Interviewer: The target is a HEAT repeat domain-containing protein from an unclassified Gemmatimonadota bacterium, and the binder is a nanobody. Each chain is numbered sequentially from its first residue.
Target sequence: MRKGSVVSFGMLGGMVAGFVLWSRQQVADRQSLFSDSPVRRLAALSYLRSQADGQTVTLLRDYLAWEPKPELRRRARRLLRRVERSLA
Starting binder sequence: QVQLQESGGGLVQAGGSLRLSCAASGSIISLYPTTWYRQAPGKQREWVATMSSAGNTYYASSVEGRFTLSRDNAKNTVYLQMNSLKPEDTAVYYCNLKGTSRSYWGQGTQVTVSS

Folding the sequences together gives this model.
């Protein structure tokens, strides 16, 4: 009888922990995306590959208008197209 | 020639507030993104917040919910409202404006938060 509740509680605890880790990862990516270090910006772009929502699209468009390095712009454009396609 | 001037730094008790200003010469603040960085003694410079040219705002996790960017285009100024300040916010704060061919930096303004 309580077995389903225990499993649900454990899954909820795991989902909460996963959400906290996911939320920290999202903030860490933003923290690096506008870094004054190109290496950190590249790492942030690589980490954003799993993002698939409209806020990511807006972020990447704003980032593209900001980024002076052509290689980083190309990477961000590629990522933006992938994210846009996944939302279609 | 773009000139940036930060102001509004100072000494404040923990829990207090300060408003930093980044004033640019000419009417260019809305044309380029404005970014705040900070550097504490012995630490690497870290990103704090960015306002895009479109006016969207982005914040580092350490300051989100406490710091707010705003812009006054008539005064060609971006503001960083800093609330609920903590000792770990102590740093020199720099305003940066990224143009197409070069980056423009202010001189920095010291923020000191006493416990």
């Amino acid at each position: 009888m309580r077995k389903g509740s225990v499993v649900s509680f454990g899954m909820l605890g795991g989902m909460v922990a996963g959400f906290v880790l996911w939320s920290r990862q999202q903030v860490a990516d933003r923290q690096s995306l506008f870094s004054d270090s190109p290496v950190r910006r590249l790492a942030a772009l690589s980490y954003l590959r799993s993002q698939a929502d409209g806020q990511t699209v807006t972020l990447l468009r704003d980032y593209l208008a900001w980024e002076p390095k052509p290689e980083l712009r190309r990477r961000a454009r590629r990522l933006l197209r992938r994210v846009e396609r996944s939302l279609a | 020639q773009v000139q940036l001037q930060e102001s509004g730094g100072g000494l404040v008790q923990a829990g207090g507030s300060l408003r930093l200003s980044c004033a640019a010469s000419g009417s260019i603040i809305s044309l380029y993104p404005t970014t705040w960085y900070r550097q504490a003694p012995g630490k690497q410079r870290e990103w704090v917040a960015t306002m895009s040219s479109a006016g969207n705002t982005y914040y580092a996790s350490s300051v989100e919910g406490r710091f707010t960017l705003s812009r006054d285009n008539a005064k060609n100024t971006v503001y960083l409202q800093m609330n609920s300040l903590k000792p770990e916010d102590t740093a020199v704060y720099y305003c940066n404006l990224k143009g197409t061919s070069r980056s423009y930096w202010g001189q920095g303004t010291q923020v000191t938060v006493s416990s």
Structures and effects alike are computed, judged by how a structure prediction model rates the interface, and no experiment has confirmed them. The first round makes one substitution in the binder's CDR3, G99→T. How does it fare against the starting design?

Designer: It is predicted to strengthen binding, so T99 joins the reference. The contacts don't explain why: neither G99 nor T99 has a steady contact with the target. Threonine is generally less flexible than glycine, which may help the loop hold its shape, but that is only an inference.

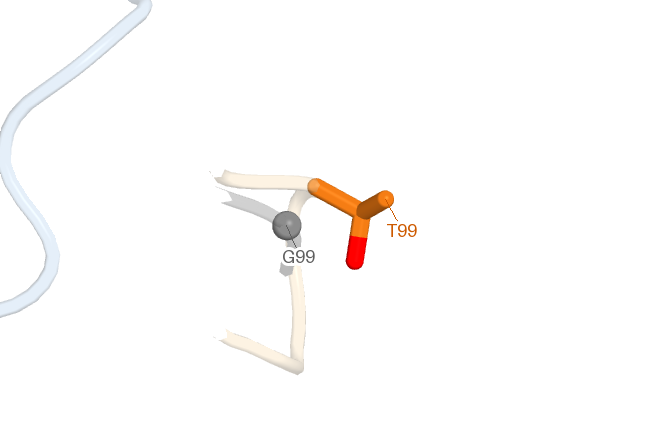
Close-up of G99→T, with the old side chain in gray and the new one in orange; no target residue (blue) is close enough to be drawn. Dashes in these pictures mark polar contacts in a single prediction; the description keeps to bonds found in a majority of the models.

Interviewer: The next round changes two neighbors in CDR2 together, Y58→K and Y59→I. What happens?

Designer: The pair is computed to be highly unfavorable, and the reference stays as it was. In the reference, the binder's Y58 lies against the target's F34, L59 and D62 and hydrogen-bonds to D62, while Y59 has no steady contact. With both changed, the model can't place the complex reliably, so the new contacts can't be read. Losing the aromatic ring at 58 may matter, but this round can't separate the two substitutions.

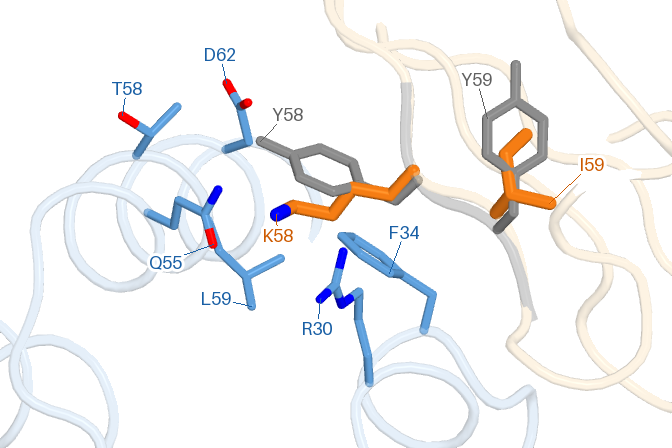
Close-up of Y58→K and Y59→I, the variant laid onto the earlier design's pose, near the target's R30, F34, Q55, T58, L59 and D62.

Interviewer: Also in CDR2, what does T50→R do?

Designer: It is expected to be a much weaker binder, and T50 is kept. T50 is a small side chain resting against the target's F34. With R50 the predicted complex loses its definition. A likely reason is that a long, charged side chain is a poor match for a spot beside an aromatic ring that suits something compact.

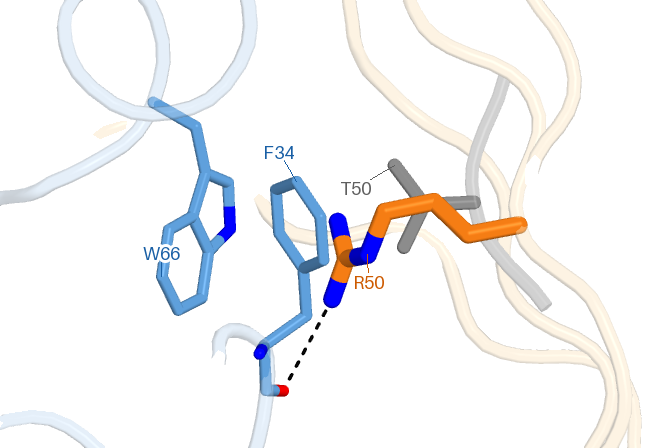
Close-up of T50→R, with the target's F34 and W66.

Interviewer: And S52→N, another CDR2 position?

Designer: The modelled interaction gets far weaker, so S52 remains. Serine both touches the target's D62 and hydrogen-bonds to it. Asparagine is polar too, yet the model finds no dependable placement for this variant. Its larger size may be the problem.

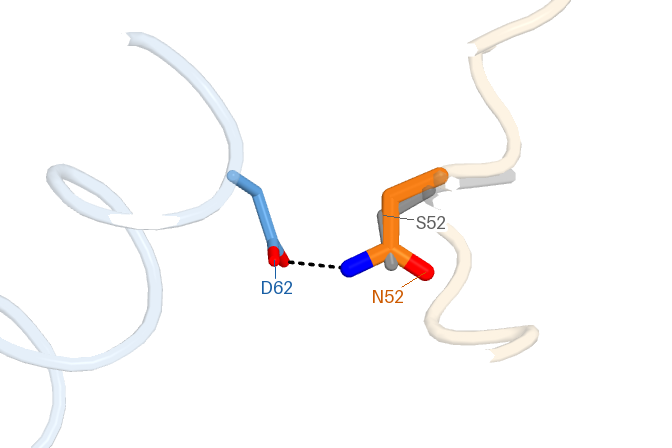
Close-up of S52→N, with the target's D62.

Interviewer: Next is N56→Q, which keeps the same amide group on a longer side chain. How does it compare?

Designer: It is predicted to bind much more weakly, and the reference keeps N56. N56 hydrogen-bonds to the target's D62; Q56 only grazes D62 and T58. The hydrogen bond from the binder's S52 to D62 disappears as well. The extra length probably spoils the fit, since the chemical group itself is unchanged.

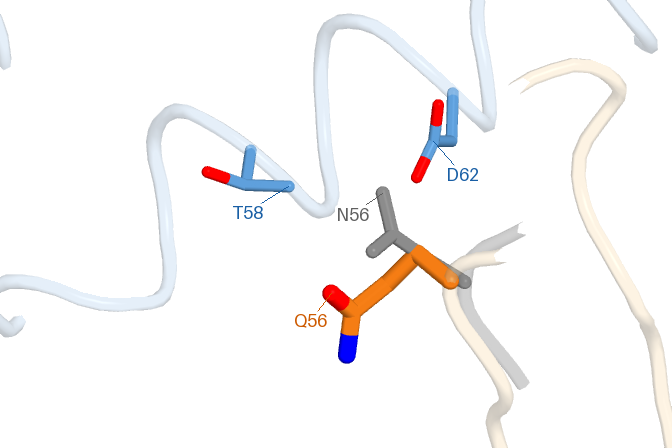
Close-up of N56→Q, with the target's T58 and D62.

Interviewer: Back at position 58, this round tries Y58→R alone. What is the result?

Designer: Binding is predicted to weaken greatly, and Y58 stays. This time the substitution stands by itself, so the loss belongs to it. Arginine's positive charge could in principle attract the target's D62, but that apparently doesn't make up for tyrosine's ring against F34 and L59. The model gives no trustworthy pose from which to read R58's contacts.

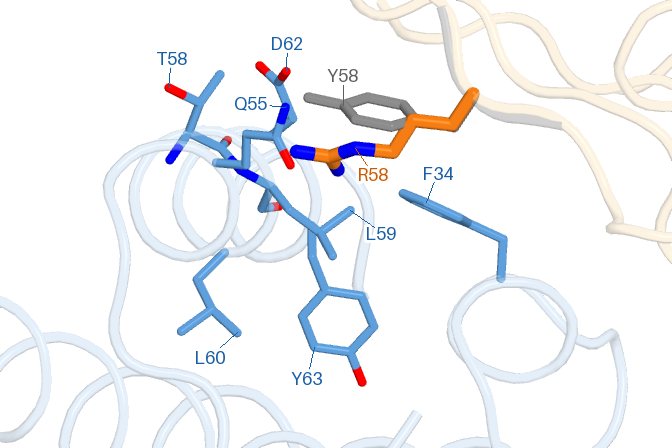
Close-up of Y58→R, the variant laid onto the earlier design's pose, near the target's F34, Q55, T58, L59, L60, D62 and Y63.

Interviewer: What about an uncharged, nonpolar side chain there, Y58→M?

Designer: That is computed to be strongly unfavorable too, and the reference is unchanged. Methionine could still offer nonpolar contact to the target's F34 and L59, but it has neither tyrosine's aromatic ring nor its hydrogen bond to D62. Again the predicted arrangement is too uncertain to show what M58 touches.

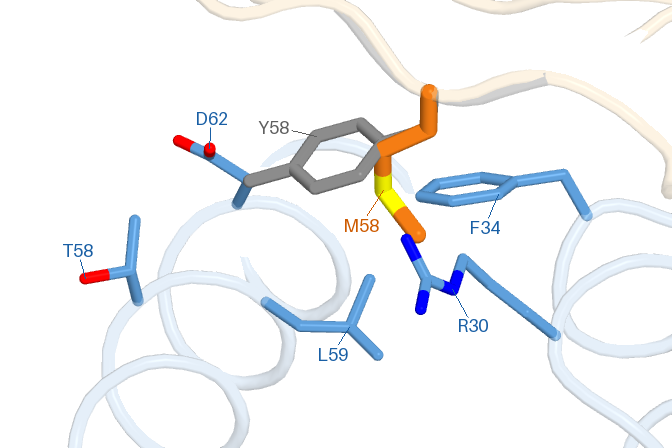
Close-up of Y58→M, the variant laid onto the earlier design's pose, near the target's R30, F34, T58, L59 and D62.

Interviewer: This round pairs Y58→R with Y59→D. Does the combination behave differently?

Designer: No, it is expected to be a far weaker binder, and neither substitution is kept. R58 alone already gives a large predicted loss, which may account for this one. The effect of D59 can't be isolated, and without a reliable pose there are no contacts to help.

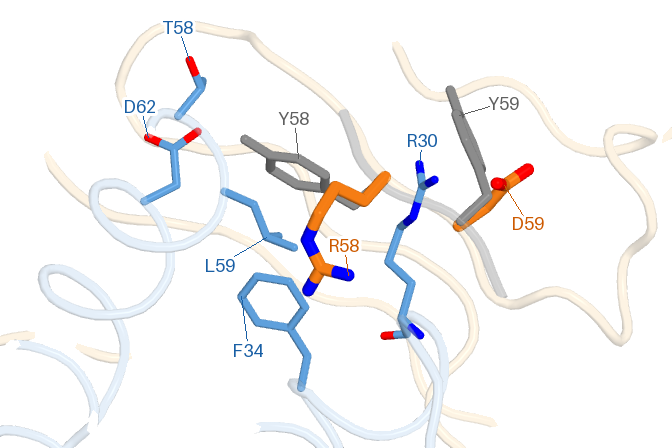
Close-up of Y58→R and Y59→D, the variant laid onto the earlier design's pose, near the target's R30, F34, T58, L59 and D62.

Interviewer: One more at the same position: Y58→H?

Designer: The modelled interaction is about as strong as before, so the reference keeps Y58. H58 still lies against the target's F34, L59 and D62, adds T58, and keeps a hydrogen bond to D62. Histidine is both aromatic and polar, which probably explains why it can stand in for tyrosine. Elsewhere, the binder's N56 gains contact with T58 and D62, while K98 loses P68.

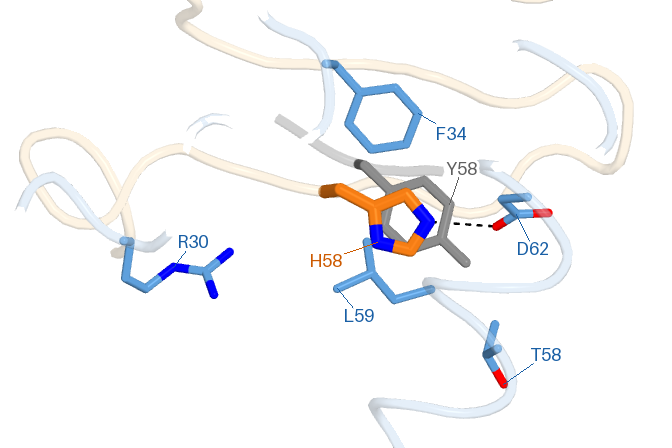
Close-up of Y58→H, with the target's R30, F34, T58, L59 and D62.

Interviewer: Moving to CDR1, what does P33→F do?

Designer: It is predicted to bind more tightly, and F33 enters the reference alongside T99. P33 touches only the target's W66, whereas F33 reaches W66, A65 and D62. The larger nonpolar surface is a plausible source of the gain. The side chain of the binder's K98 also picks up a hydrogen bond to the backbone of W66.

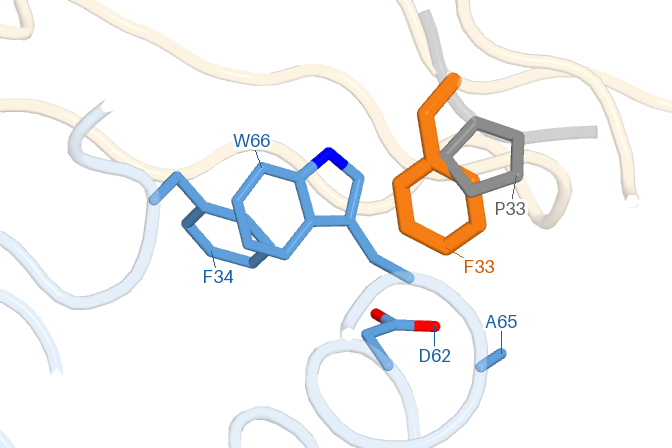
Close-up of P33→F, with the target's F34, D62, A65 and W66.

Interviewer: On that reference, F33→V is combined with Y58→R. What is the outcome?

Designer: The modelled interaction gets much weaker, and both F33 and Y58 stay. The model settles on no clear pose. R58 was strongly unfavorable by itself in the earlier reference, so it may be enough to explain the loss. Whether V33 does any harm can't be told from this round.

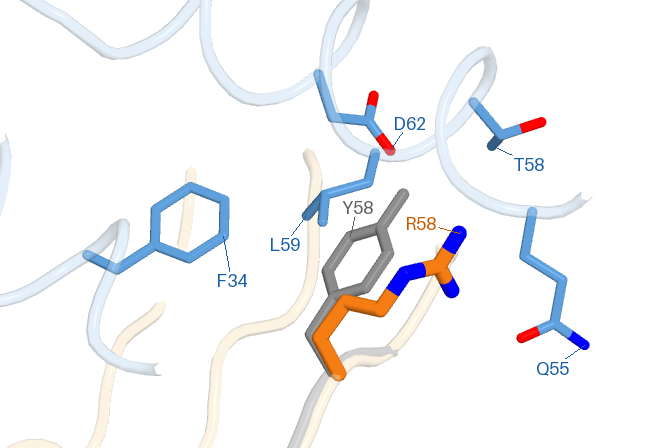
Close-up of Y58→R from this pair, the variant laid onto the earlier design's pose, near the target's F34, Q55, T58, L59 and D62.

Interviewer: Position 52 returns with S52→D. How does that compare?

Designer: It is computed to be highly unfavorable, so S52 stays. The substitution swaps a hydrogen bond to the target's D62 for a second negative charge beside it, and repulsion is the likely reason for the loss. The whole pose shifts: the side chain of the binder's Y37 loses its hydrogen bond to the backbone of F34, and F33 leaves A65. New contacts, including a hydrogen bond from W47's backbone to the target's D36, don't compensate.

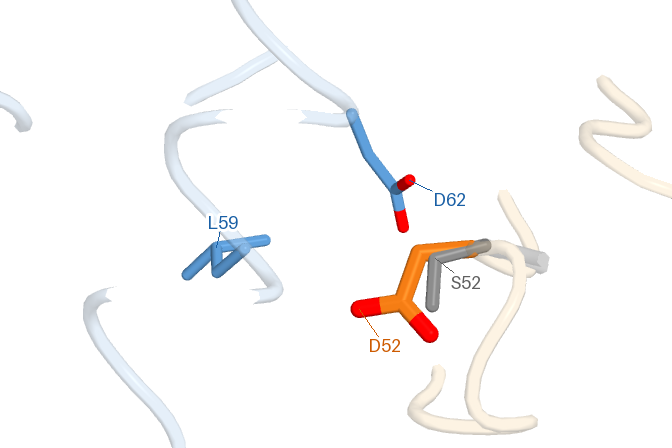
Close-up of S52→D, the old binder laid onto the new pose, with the target's L59 and D62.

Interviewer: Now two CDR3 substitutions together, K98→R and R102→V. What do they do?

Designer: Together they are predicted to strengthen binding, and both are carried forward. R98 keeps K98's contact with the target's W66 and P68, though not its hydrogen bond to the backbone of W66. Position 102 has no steady contact before or after. Meanwhile the binder's T100 now touches A65 and W66, and F33 adds F34, while S52 loses its hydrogen bond to D62. The added contacts may explain the gain, but it can't be divided between the two substitutions.

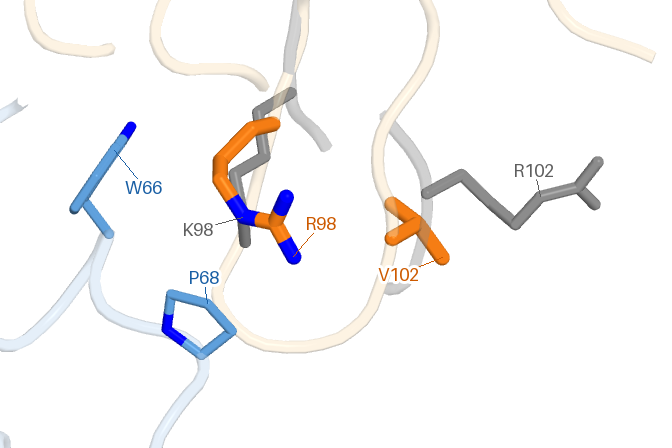
Close-up of K98→R and R102→V, with the target's W66 and P68.

Interviewer: With that as the reference, F33→A trims the CDR1 side chain. What is the effect?

Designer: It is expected to be a weaker binder, by a clear but not extreme margin, and F33 is kept. A33 touches only the target's W66, giving up F34, D62 and A65. The binder's T100 also loses A65, W66 and E67. Alanine is probably too small to fill the space. The hydrogen bond from S52 to D62 returns, but doesn't rescue the variant.

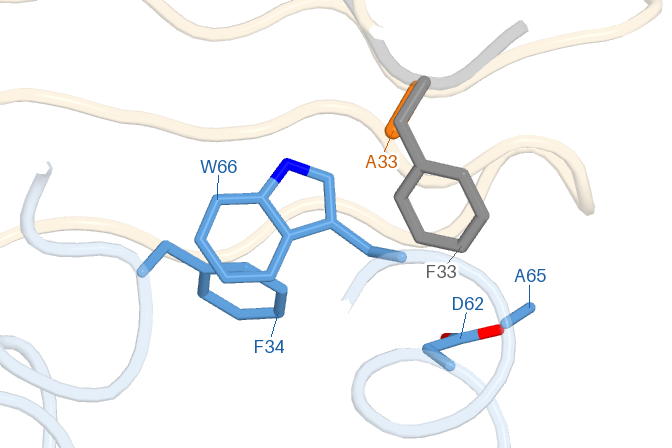
Close-up of F33→A, with the target's F34, D62, A65 and W66.

Interviewer: This round restores proline with F33→P and adds Y59→E in CDR2. How does the pair fare?

Designer: Binding is predicted to weaken greatly, and the reference doesn't change. P33 is again left with only the target's W66, and T100 loses A65, W66 and E67. Y59 merely grazes Q31, and E59 has no steady contact. Proline's smaller nonpolar surface probably contributes, but E59's share is unknown.

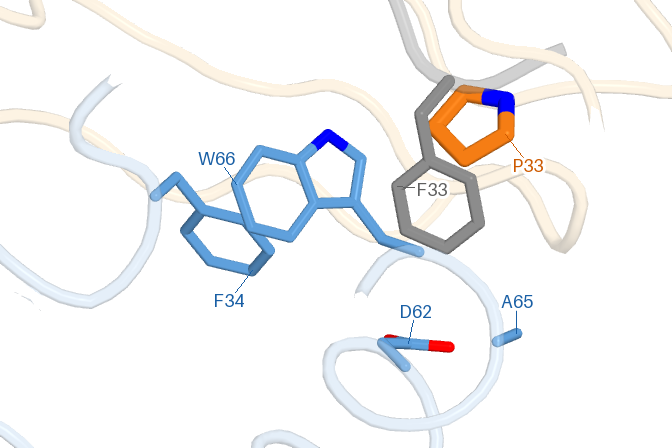
Close-up of F33→P from this pair, with the target's F34, D62, A65 and W66.

Interviewer: And F33→M together with Y59→F?

Designer: The pair is computed to be roughly neutral, so the reference keeps F33 and Y59. M33 still rests against the target's D62 and W66 but loses F34 and A65. T100 gives up W66, while the side chain of R98 gains a hydrogen bond to W66's backbone. Methionine is also large and nonpolar, which may be why the pair holds up, although F59's part isn't isolated.

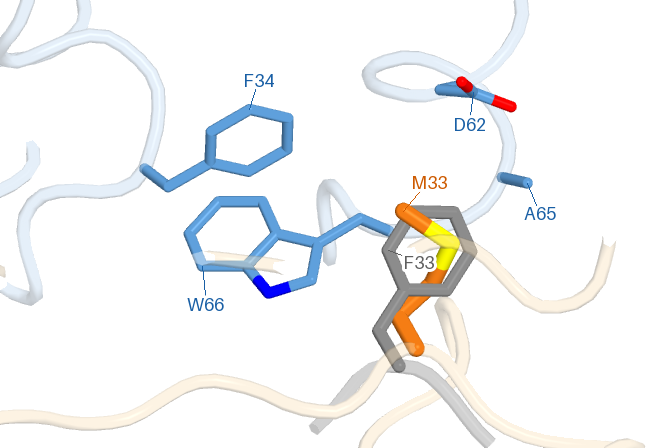
Close-up of F33→M from this pair, with the target's F34, D62, A65 and W66.

Interviewer: Which design is the overall best?

Designer: The one carrying P33→F, K98→R, G99→T and R102→V. It is predicted to bind far more tightly than the starting design.
Final binder sequence: QVQLQESGGGLVQAGGSLRLSCAASGSIISLYFTTWYRQAPGKQREWVATMSSAGNTYYASSVEGRFTLSRDNAKNTVYLQMNSLKPEDTAVYYCNLRTTSVSYWGQGTQVTVSS

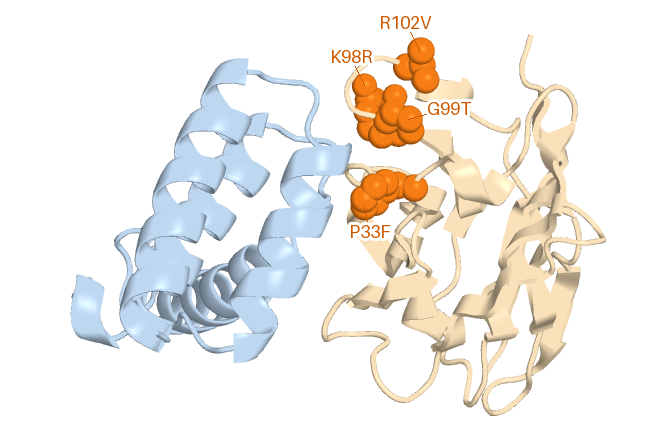
The whole final complex, target in pale blue and binder in pale orange, with the side chains that differ from the start shown as orange spheres.

Interviewer: So what does this target want from a binder?

Designer: The predictions favor a large nonpolar side chain at 33, set against the target's F34, D62, A65 and W66. Phenylalanine does this well, methionine looks comparable in its pair, and alanine is too small. At 58 they favor an aromatic side chain that can also hydrogen-bond to D62: tyrosine or histidine, not arginine or methionine.

Around D62 and F34, compact residues do best. S52 and N56 sit at D62, where even modest enlargement is costly in the model and a negative charge at 52 is also unfavorable. T50 rests on F34, and arginine there should be avoided.

In CDR3, R98 lies along W66 and P68, and T100 touches A65, W66 and E67. The substitutions at 98 and 102 are supported only as a pair, and the benefit of T99 has no contact to explain it. Position 59 is never tested alone, so it offers no firm rule.

In the framework, R45 forms a salt bridge with the target's D36, Y37 hydrogen-bonds to the backbone of F34, and W47 covers Q31, S32 and F34. None of these three is varied, so keeping them is a cautious choice based on their modelled contacts.